The target is a YCII-related domain-containing protein from Actinomycetes.

Target sequence: MHVLVLGRDGPQFVHEEHPLHEEHQAYMDRWLPRLLARGPLLSPDEHEGSVHVVRVDDPHMGHAFAFEEPFAAAGWYAAVTVTPYLPLTDGTMWDRPRAPRGTRSSFVTATSTPGGTYDDWVFAGSLLDADGLVVGFAGALDLTEHEAAARVPGAEVSRWRRGGRDQEV

Starting binder sequence: MKMSVTLWVDDSEEGLKLLEEMKRLEKEHPDKVVVSRGYDPGAEEESIKHLVEIVKRVIKVQLENEK

Structure prediction before any mutation:
């Protein structure tokens, strides 16, 4: 199974260079075989939060991932949520085609699943409740916030970029 | 930090005790944790216990940071 983990930056989050940034990357290296996607939420260009989609053996493992993560454990987030997630895209964000450098990307959440195919999504999936019922949707597109909002009417849209060691930081 | 925690527990005495412990933490620290229940008759007690210990540790760290 998978979970979507959302972190929202708290007042203690250090955006400047700090040893915990490397600890965070090292933590994610250990989880990399399980990661479907990762990247920061931005507003407009400043780190505001984080998105992780991770394959887990059970939902409690998903919570352990989210809460033992170095930024979370140090209290750098104001909020951390863990939501069961059903992927609608094949492969990881690293397996999927990358947009040209400088392309803006957006993270999208909605109360309903968009119709059609997901071939042009960076990642996409359904949000599930505790009983396994579909209650929403989350994904990322290589589109501006305005374009993403037009693509998924009624969605909440945030600026996003691909994270990880092979990405811009 | 507010942690959104879901515990998947069965109706066993042990499972319900662990849920009660998490609900007690929620009442004591409503700004730090919110707890929901899922039902799973196959839930592993050790997985639930491990999560409860993680949540307690994170709450302790947050309280120390507020001093």
């Amino acid at each position: 199974m998978h979970v979507l983990v959302l972190g929202r930056d708290g007042p203690q989050f250090v955006h400047e260079e700090h040893p915990l940034h490397e600890e965070h990357q090292a933590y994610m290296d250990r989880w990399l075989p399980r990661l479907l996607a990762r990247g920061p939420l931005l507003s407009p260009d400043e780190h505001e939060g984080s998105v992780h989609v991770v394959r887990v053996d059970d939902p409690h493992m998903g919570h352990a991932f989210a809460f033992e993560e170095p930024f979370a454990a140090a209290g750098w987030y104001a909020a951390v949520t863990v939501t069961p997630y059903l992927p609608l895209t094949d492969g990881t964000m690293w397996d999927r085609p990358r947009a040209p450098r400088g392309t803006r990307s957006s993270f999208v959440t909605a109360t309903s699943t968009p119709g059609g195919t997901y071939d042009d999504w960076v990642f996409a999936g359904s949000l599930l409740d505790a009983d396994g019922l579909v209650v929403g949707f989350a994904g990322a597109l290589d589109l501006t916030e305005h374009e993403a909002a037009a693509r998924v009417p009624g969605a909440e849209v945030s600026r996003w970029r691909r994270g990880g060691r092979d990405q811009e930081v | 930090m507010k942690m959104s925690v879901t515990l998947w527990v069965d109706d066993s005495e042990e499972g319900l005790k662990l849920l009660e412990e998490m609900k007690r933490l929620e009442k004591e620290h409503p700004d730090k944790v919110v707890v929901s229940r899922g039902y799973d008759p196959g839930a592993e007690e050790e997985s639930i216990k491990h999560l409860v210990e993680i949540v307690k540790r994170v709450i302790k760290v947050q309280l120390e940071n507020e001093k």

All structures and binding changes described here are computed, not measured, and reflect how a model judges each variant's interface.

The first step is L51->V, in the binder's second helix, where the leucine rests against target H60, H63 and F67. Predicted affinity increases greatly, and this variant becomes the baseline. The valine keeps H60 and H63 but no longer reaches F67, while binder S47 now packs against H60. A shorter hydrophobic side chain may let the two helices fit together more comfortably.

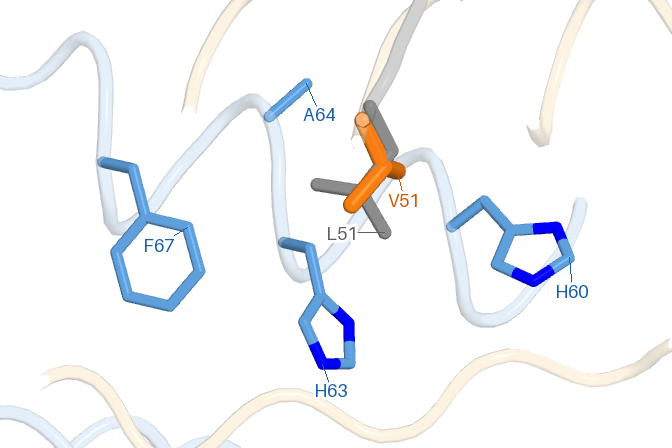
L51->V is shown near target H60, H63, A64 and F67, with the old side chain in gray, the new one in orange and target residues in blue. Throughout, dashed lines are the polar contacts of just the one model drawn; the text goes by what most predictions agree on, which may be fewer bonds.

Next comes T6->I, in the binder's first strand, where the threonine has a backbone hydrogen bond to target H63. The predicted effect is negative, so T6 stays. Isoleucine keeps that bond and adds contact with target A130, but binder W8 loses H63 and binder S47 loses its hydrogen bond to H60. The extra bulk seems to come at the expense of neighboring interactions.

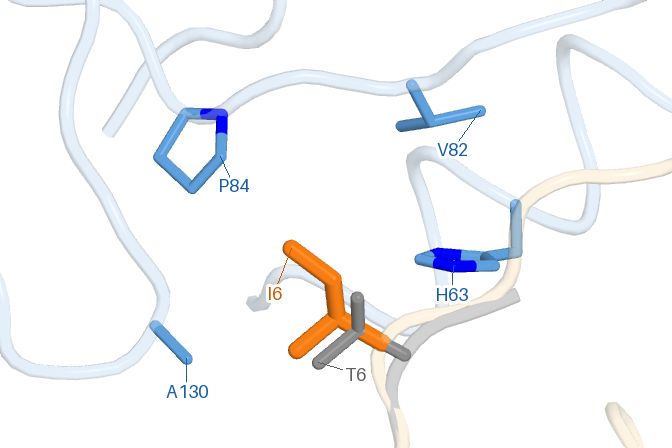
T6->I is shown with target H63, V82, P84 and A130.

W8->F changes a residue farther along that strand. The tryptophan lies against target P59, H60, H63, P84 and A130, with a backbone hydrogen bond to H60 and another bond to the backbone of A130. The mutation is expected to reduce affinity and is dropped. Phenylalanine packs only on P59 and A130, though the backbone bond to H60 survives. Its smaller ring covers less surface and has no hydrogen bond donor, which probably accounts for the loss.

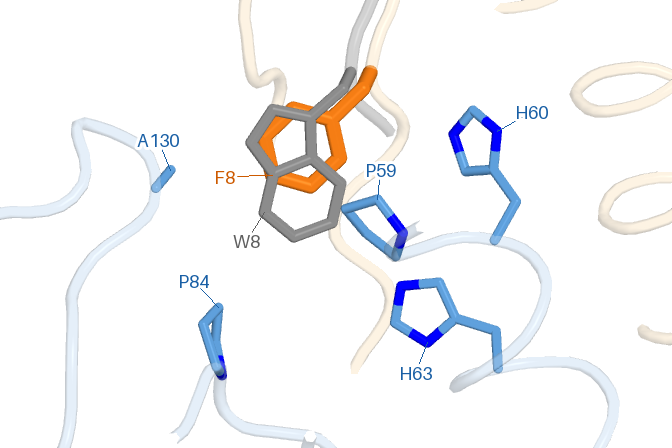
W8->F is shown with target P59, H60, H63, P84 and A130.

I48->T alters a residue in the binder's second helix that only grazes target H60. Predicted affinity decreases sharply, and the baseline is unchanged. Threonine does pack on H60, but binder V5 loses H63, S47 stops packing on H60, and V55 loses F67. Such scattered losses suggest that isoleucine helps position the binder's helix and strand, a job a small polar residue may do poorly.

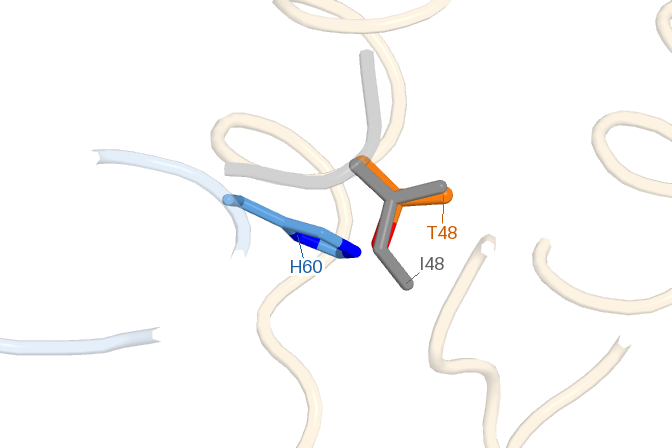
I48->T is shown beside target H60.

With W8->V, the step again replaces the tryptophan that spans the target from P59 and H60 to P84 and A130. The predicted effect is strongly negative, and W8 stays. Valine reaches only P59 and H60. Although binder M1 gains target A79, contacts with T81, F67 and A74 are lost elsewhere. Valine fares worse than phenylalanine, consistent with this broad patch needing a large ring.

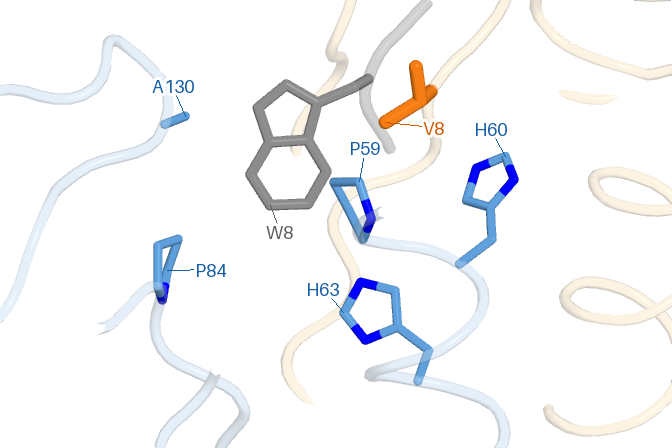
W8->V is shown with target P59, H60, H63, P84 and A130.

I48->P returns to the binder isoleucine at the edge of target H60. This mutation is expected to reduce affinity and is not kept. Proline packs on H60, and binder S47 gains a hydrogen bond to target D58, so the contacts do not explain the decline. Proline lacks the backbone NH used in helical hydrogen bonding and, like threonine, offers less hydrophobic bulk, so the cost may lie within the binder.

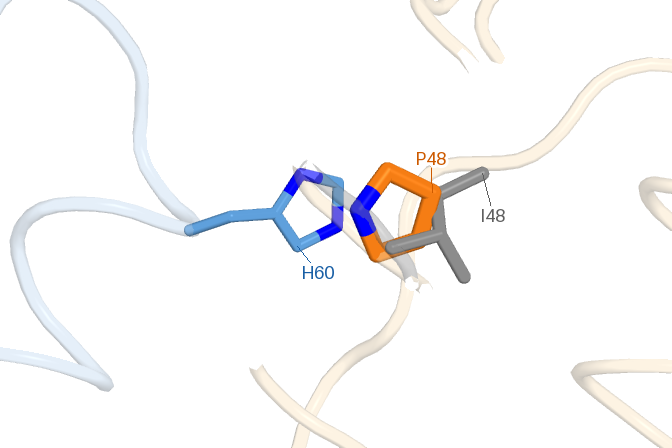
I48->P is shown beside target H60.

Later in the same helix, V61->H replaces a valine that sits against target A74. Predicted affinity decreases, and the valine is retained. Histidine keeps A74 and forms a hydrogen bond to the backbone of A73. However, binder N65 loses its bond to the A74 backbone, and binder V5 and W8 both lose H63. Accommodating the larger ring may shift the binder enough to outweigh the new bond.

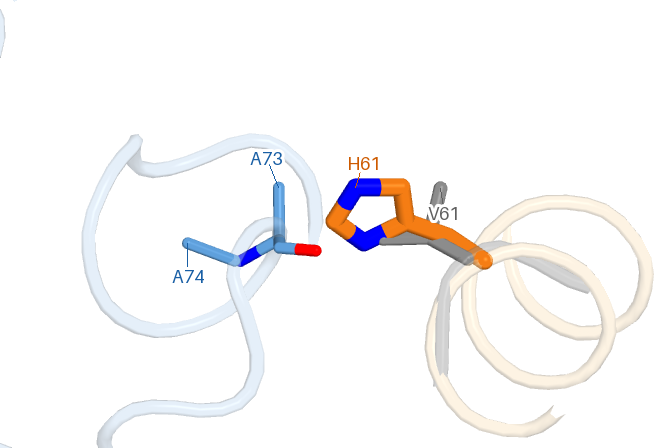
V61->H is shown with target A73 and A74.

K2->Q falls at the start of the binder's first strand, where the lysine's backbone pairs with that of target A78 and V80. Predicted affinity is essentially unchanged, and the baseline keeps K2. Glutamine makes the same hydrogen bonds, as is natural for strand pairing that uses only backbone atoms. Binder V5 and W8 lose H63 here too, so those losses alone need not be costly.

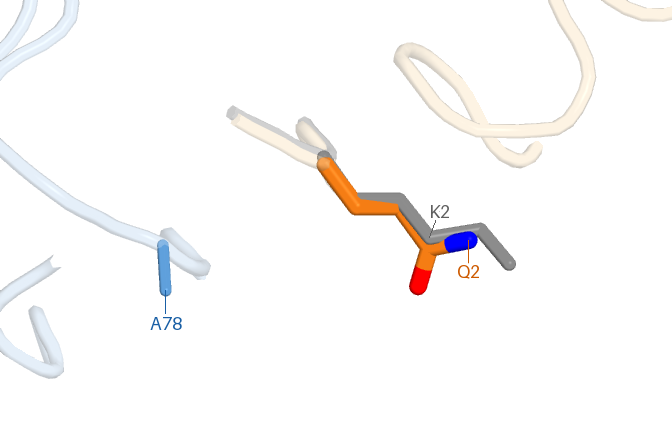
K2->Q is shown beside target A78.

K2->L replaces the same lysine, whose backbone bonds to target A78 and V80. The predicted effect is positive, and the variant becomes the baseline. Leucine preserves the pairing and adds no contact, so the interface offers no clear reason for the gain.

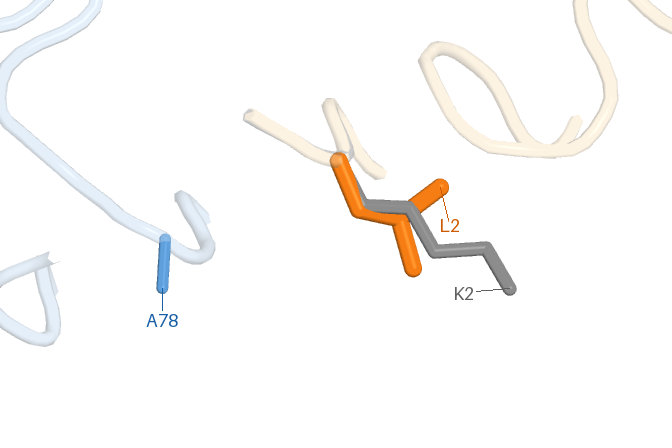
K2->L is shown beside target A78.

The next step combines W8->Y and K60->A. The tryptophan covers target P59, H60, H63, P84 and A130, while binder K60, in the second helix, has no lasting contact with the target. Together the mutations are expected to enhance affinity, and both enter the baseline. Tyrosine packs on P59, H60 and A130 and keeps the backbone bond to H60. The alanine makes no steady contact either, but its neighbor V61 settles against target A74. Tyrosine retains a large ring with a polar group, and alanine favors helices. Either could help, and neither can be credited alone.

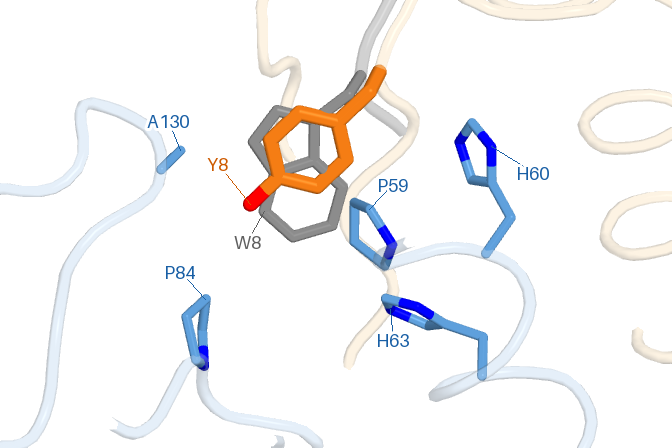
W8->Y is shown with target P59, H60, H63, P84 and A130.

Q62->N shortens a side chain in the binder's second helix that just brushes target G75. Predicted affinity increases, and N62 is carried forward. Asparagine touches G75 just as lightly, leaving the gain unexplained by contacts.

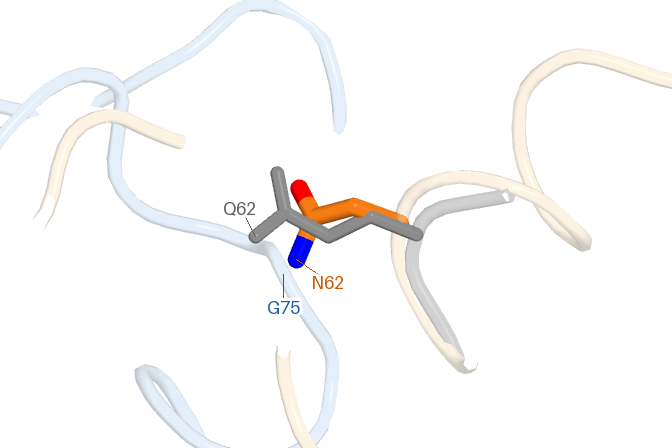
Q62->N is shown beside target G75.

M3->S acts on the binder's first strand, where the methionine lies against target F67. The predicted effect is large and negative, so M3 remains. Serine still touches F67 and adds a hydrogen bond to the V80 backbone. Binder M1 and V58 gain contact with F67, while M1 loses A72 and S4 loses T81. This looks like neighbors shifting into a gap that the long, flexible methionine had filled.

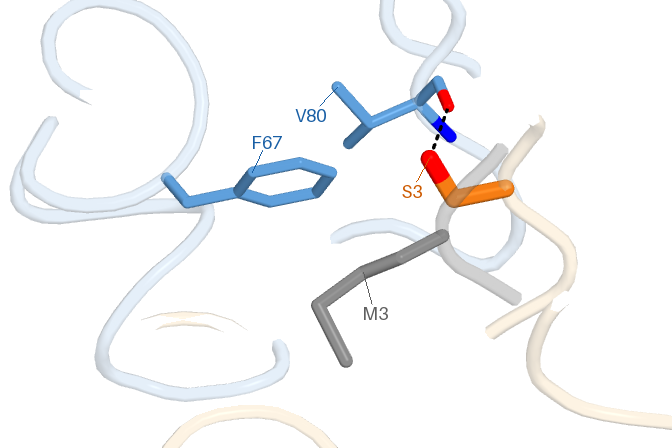
M3->S is shown with target F67 and V80.

M3->I and S47->D are then made together. The methionine packs on target F67, and the serine, in the binder's second helix, both touches H60 and hydrogen bonds to it. Predicted affinity decreases steeply, and neither mutation is kept. Isoleucine still meets F67. Aspartate packs on H60 without the hydrogen bond and puts a negative charge near target D58. Repulsion is a plausible cause, but the branched isoleucine may also fit poorly, and the pair cannot be separated.

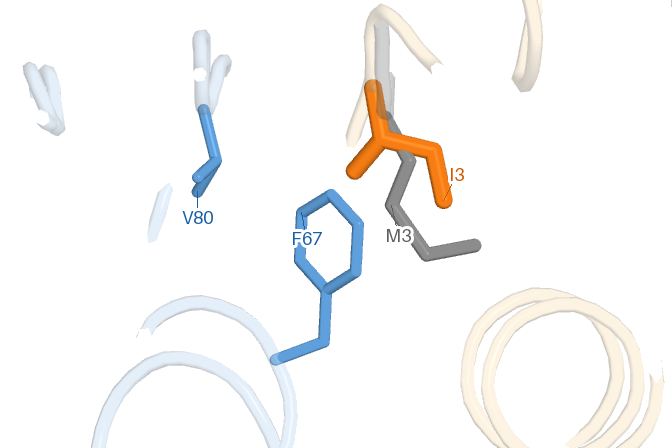
M3->I is shown with target F67 and V80.

S4->N changes a binder strand residue that pairs with the backbone of target V80 and touches T81. The predicted effect is neutral, and S4 stays. Asparagine keeps both interactions, suggesting that either small polar side chain suits this spot.

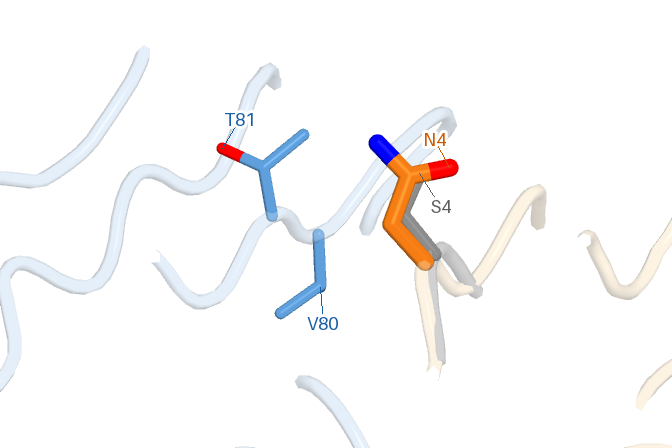
S4->N is shown with target V80 and T81.

L7->Y and V61->L form another pair. Binder L7, in the first strand, has only marginal contact with target H60, while binder V61 packs on A74. The combination is expected to reduce affinity greatly and is set aside. Tyrosine remains marginal at H60, and the new leucine leaves A74 and only skims A73. Binder V58 gains F67, but S47 loses its hydrogen bond to H60 and N65 loses target Q12. Poor tolerance of bulk at position 61 would agree with the histidine result, though the tyrosine could also be responsible.

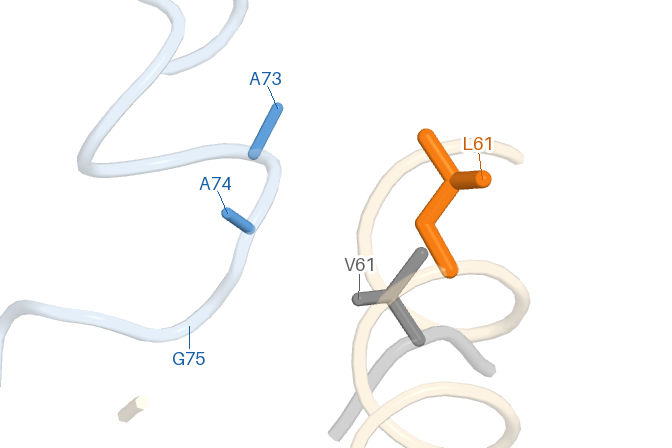
V61->L is shown with target A73, A74 and G75.

L2->E puts a negative charge on the binder residue whose backbone pairs with target A78 and V80. Predicted affinity holds about steady, and the baseline keeps L2. The pairing is intact. Since glutamate does about as well as leucine, hydrophobicity is unlikely to explain leucine's earlier advantage over lysine.

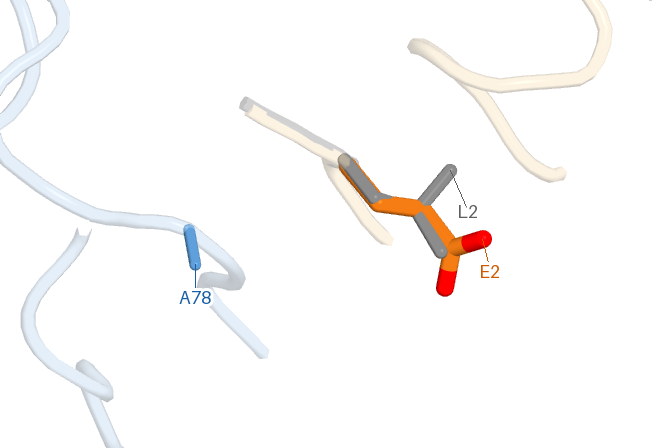
L2->E is shown beside target A78.

The best design carries K2->L, W8->Y, L51->V, K60->A and Q62->N. Its predicted affinity is far higher than that of the starting binder, and its interface is modelled with confidence.

Final binder sequence: MLMSVTLYVDDSEEGLKLLEEMKRLEKEHPDKVVVSRGYDPGAEEESIKHVVEIVKRVIAVNLENEK

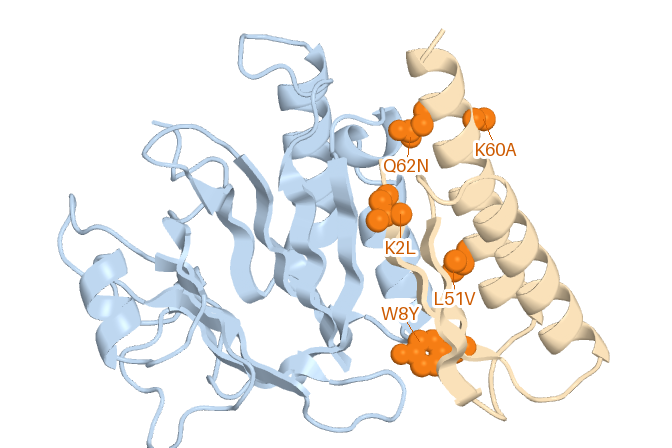
The final complex is shown with the target in pale blue, the binder in pale orange and the side chains that differ from the start as orange spheres.

For this target, the predictions favor a binder that pairs a strand with target A78 and V80 and lays a helix along H60, H63, F67 and E68. Binder positions 2 and 4 make the pairing through their backbones and allow some side-chain variety. Hydrophobic residues cover target F67, with methionine preferred at binder position 3 and support from V5 and I54. Position 8 favors a large aromatic residue with a polar group, lying over target P59, H60 and A130: tryptophan, or tyrosine as tried alongside K60->A.

On the binder's helix, the predictions favor valine over leucine at 51, isoleucine at 48, a compact valine at 61 against target A74, and asparagine over glutamine at 62. The best design also retains polar links from binder S47 to target H60, R57 to E68, and N65 to the A74 backbone, though none was tested in isolation.

The predictions argue against serine at binder position 3, isoleucine at 6, valine or phenylalanine at 8, and threonine or proline at 48. Extra bulk at 61 and negative charge near target D58 also look risky, although the evidence on charge comes only from a paired mutation. A new contact or hydrogen bond is not enough for a predicted gain, and should be weighed against what the rest of the interface gives up.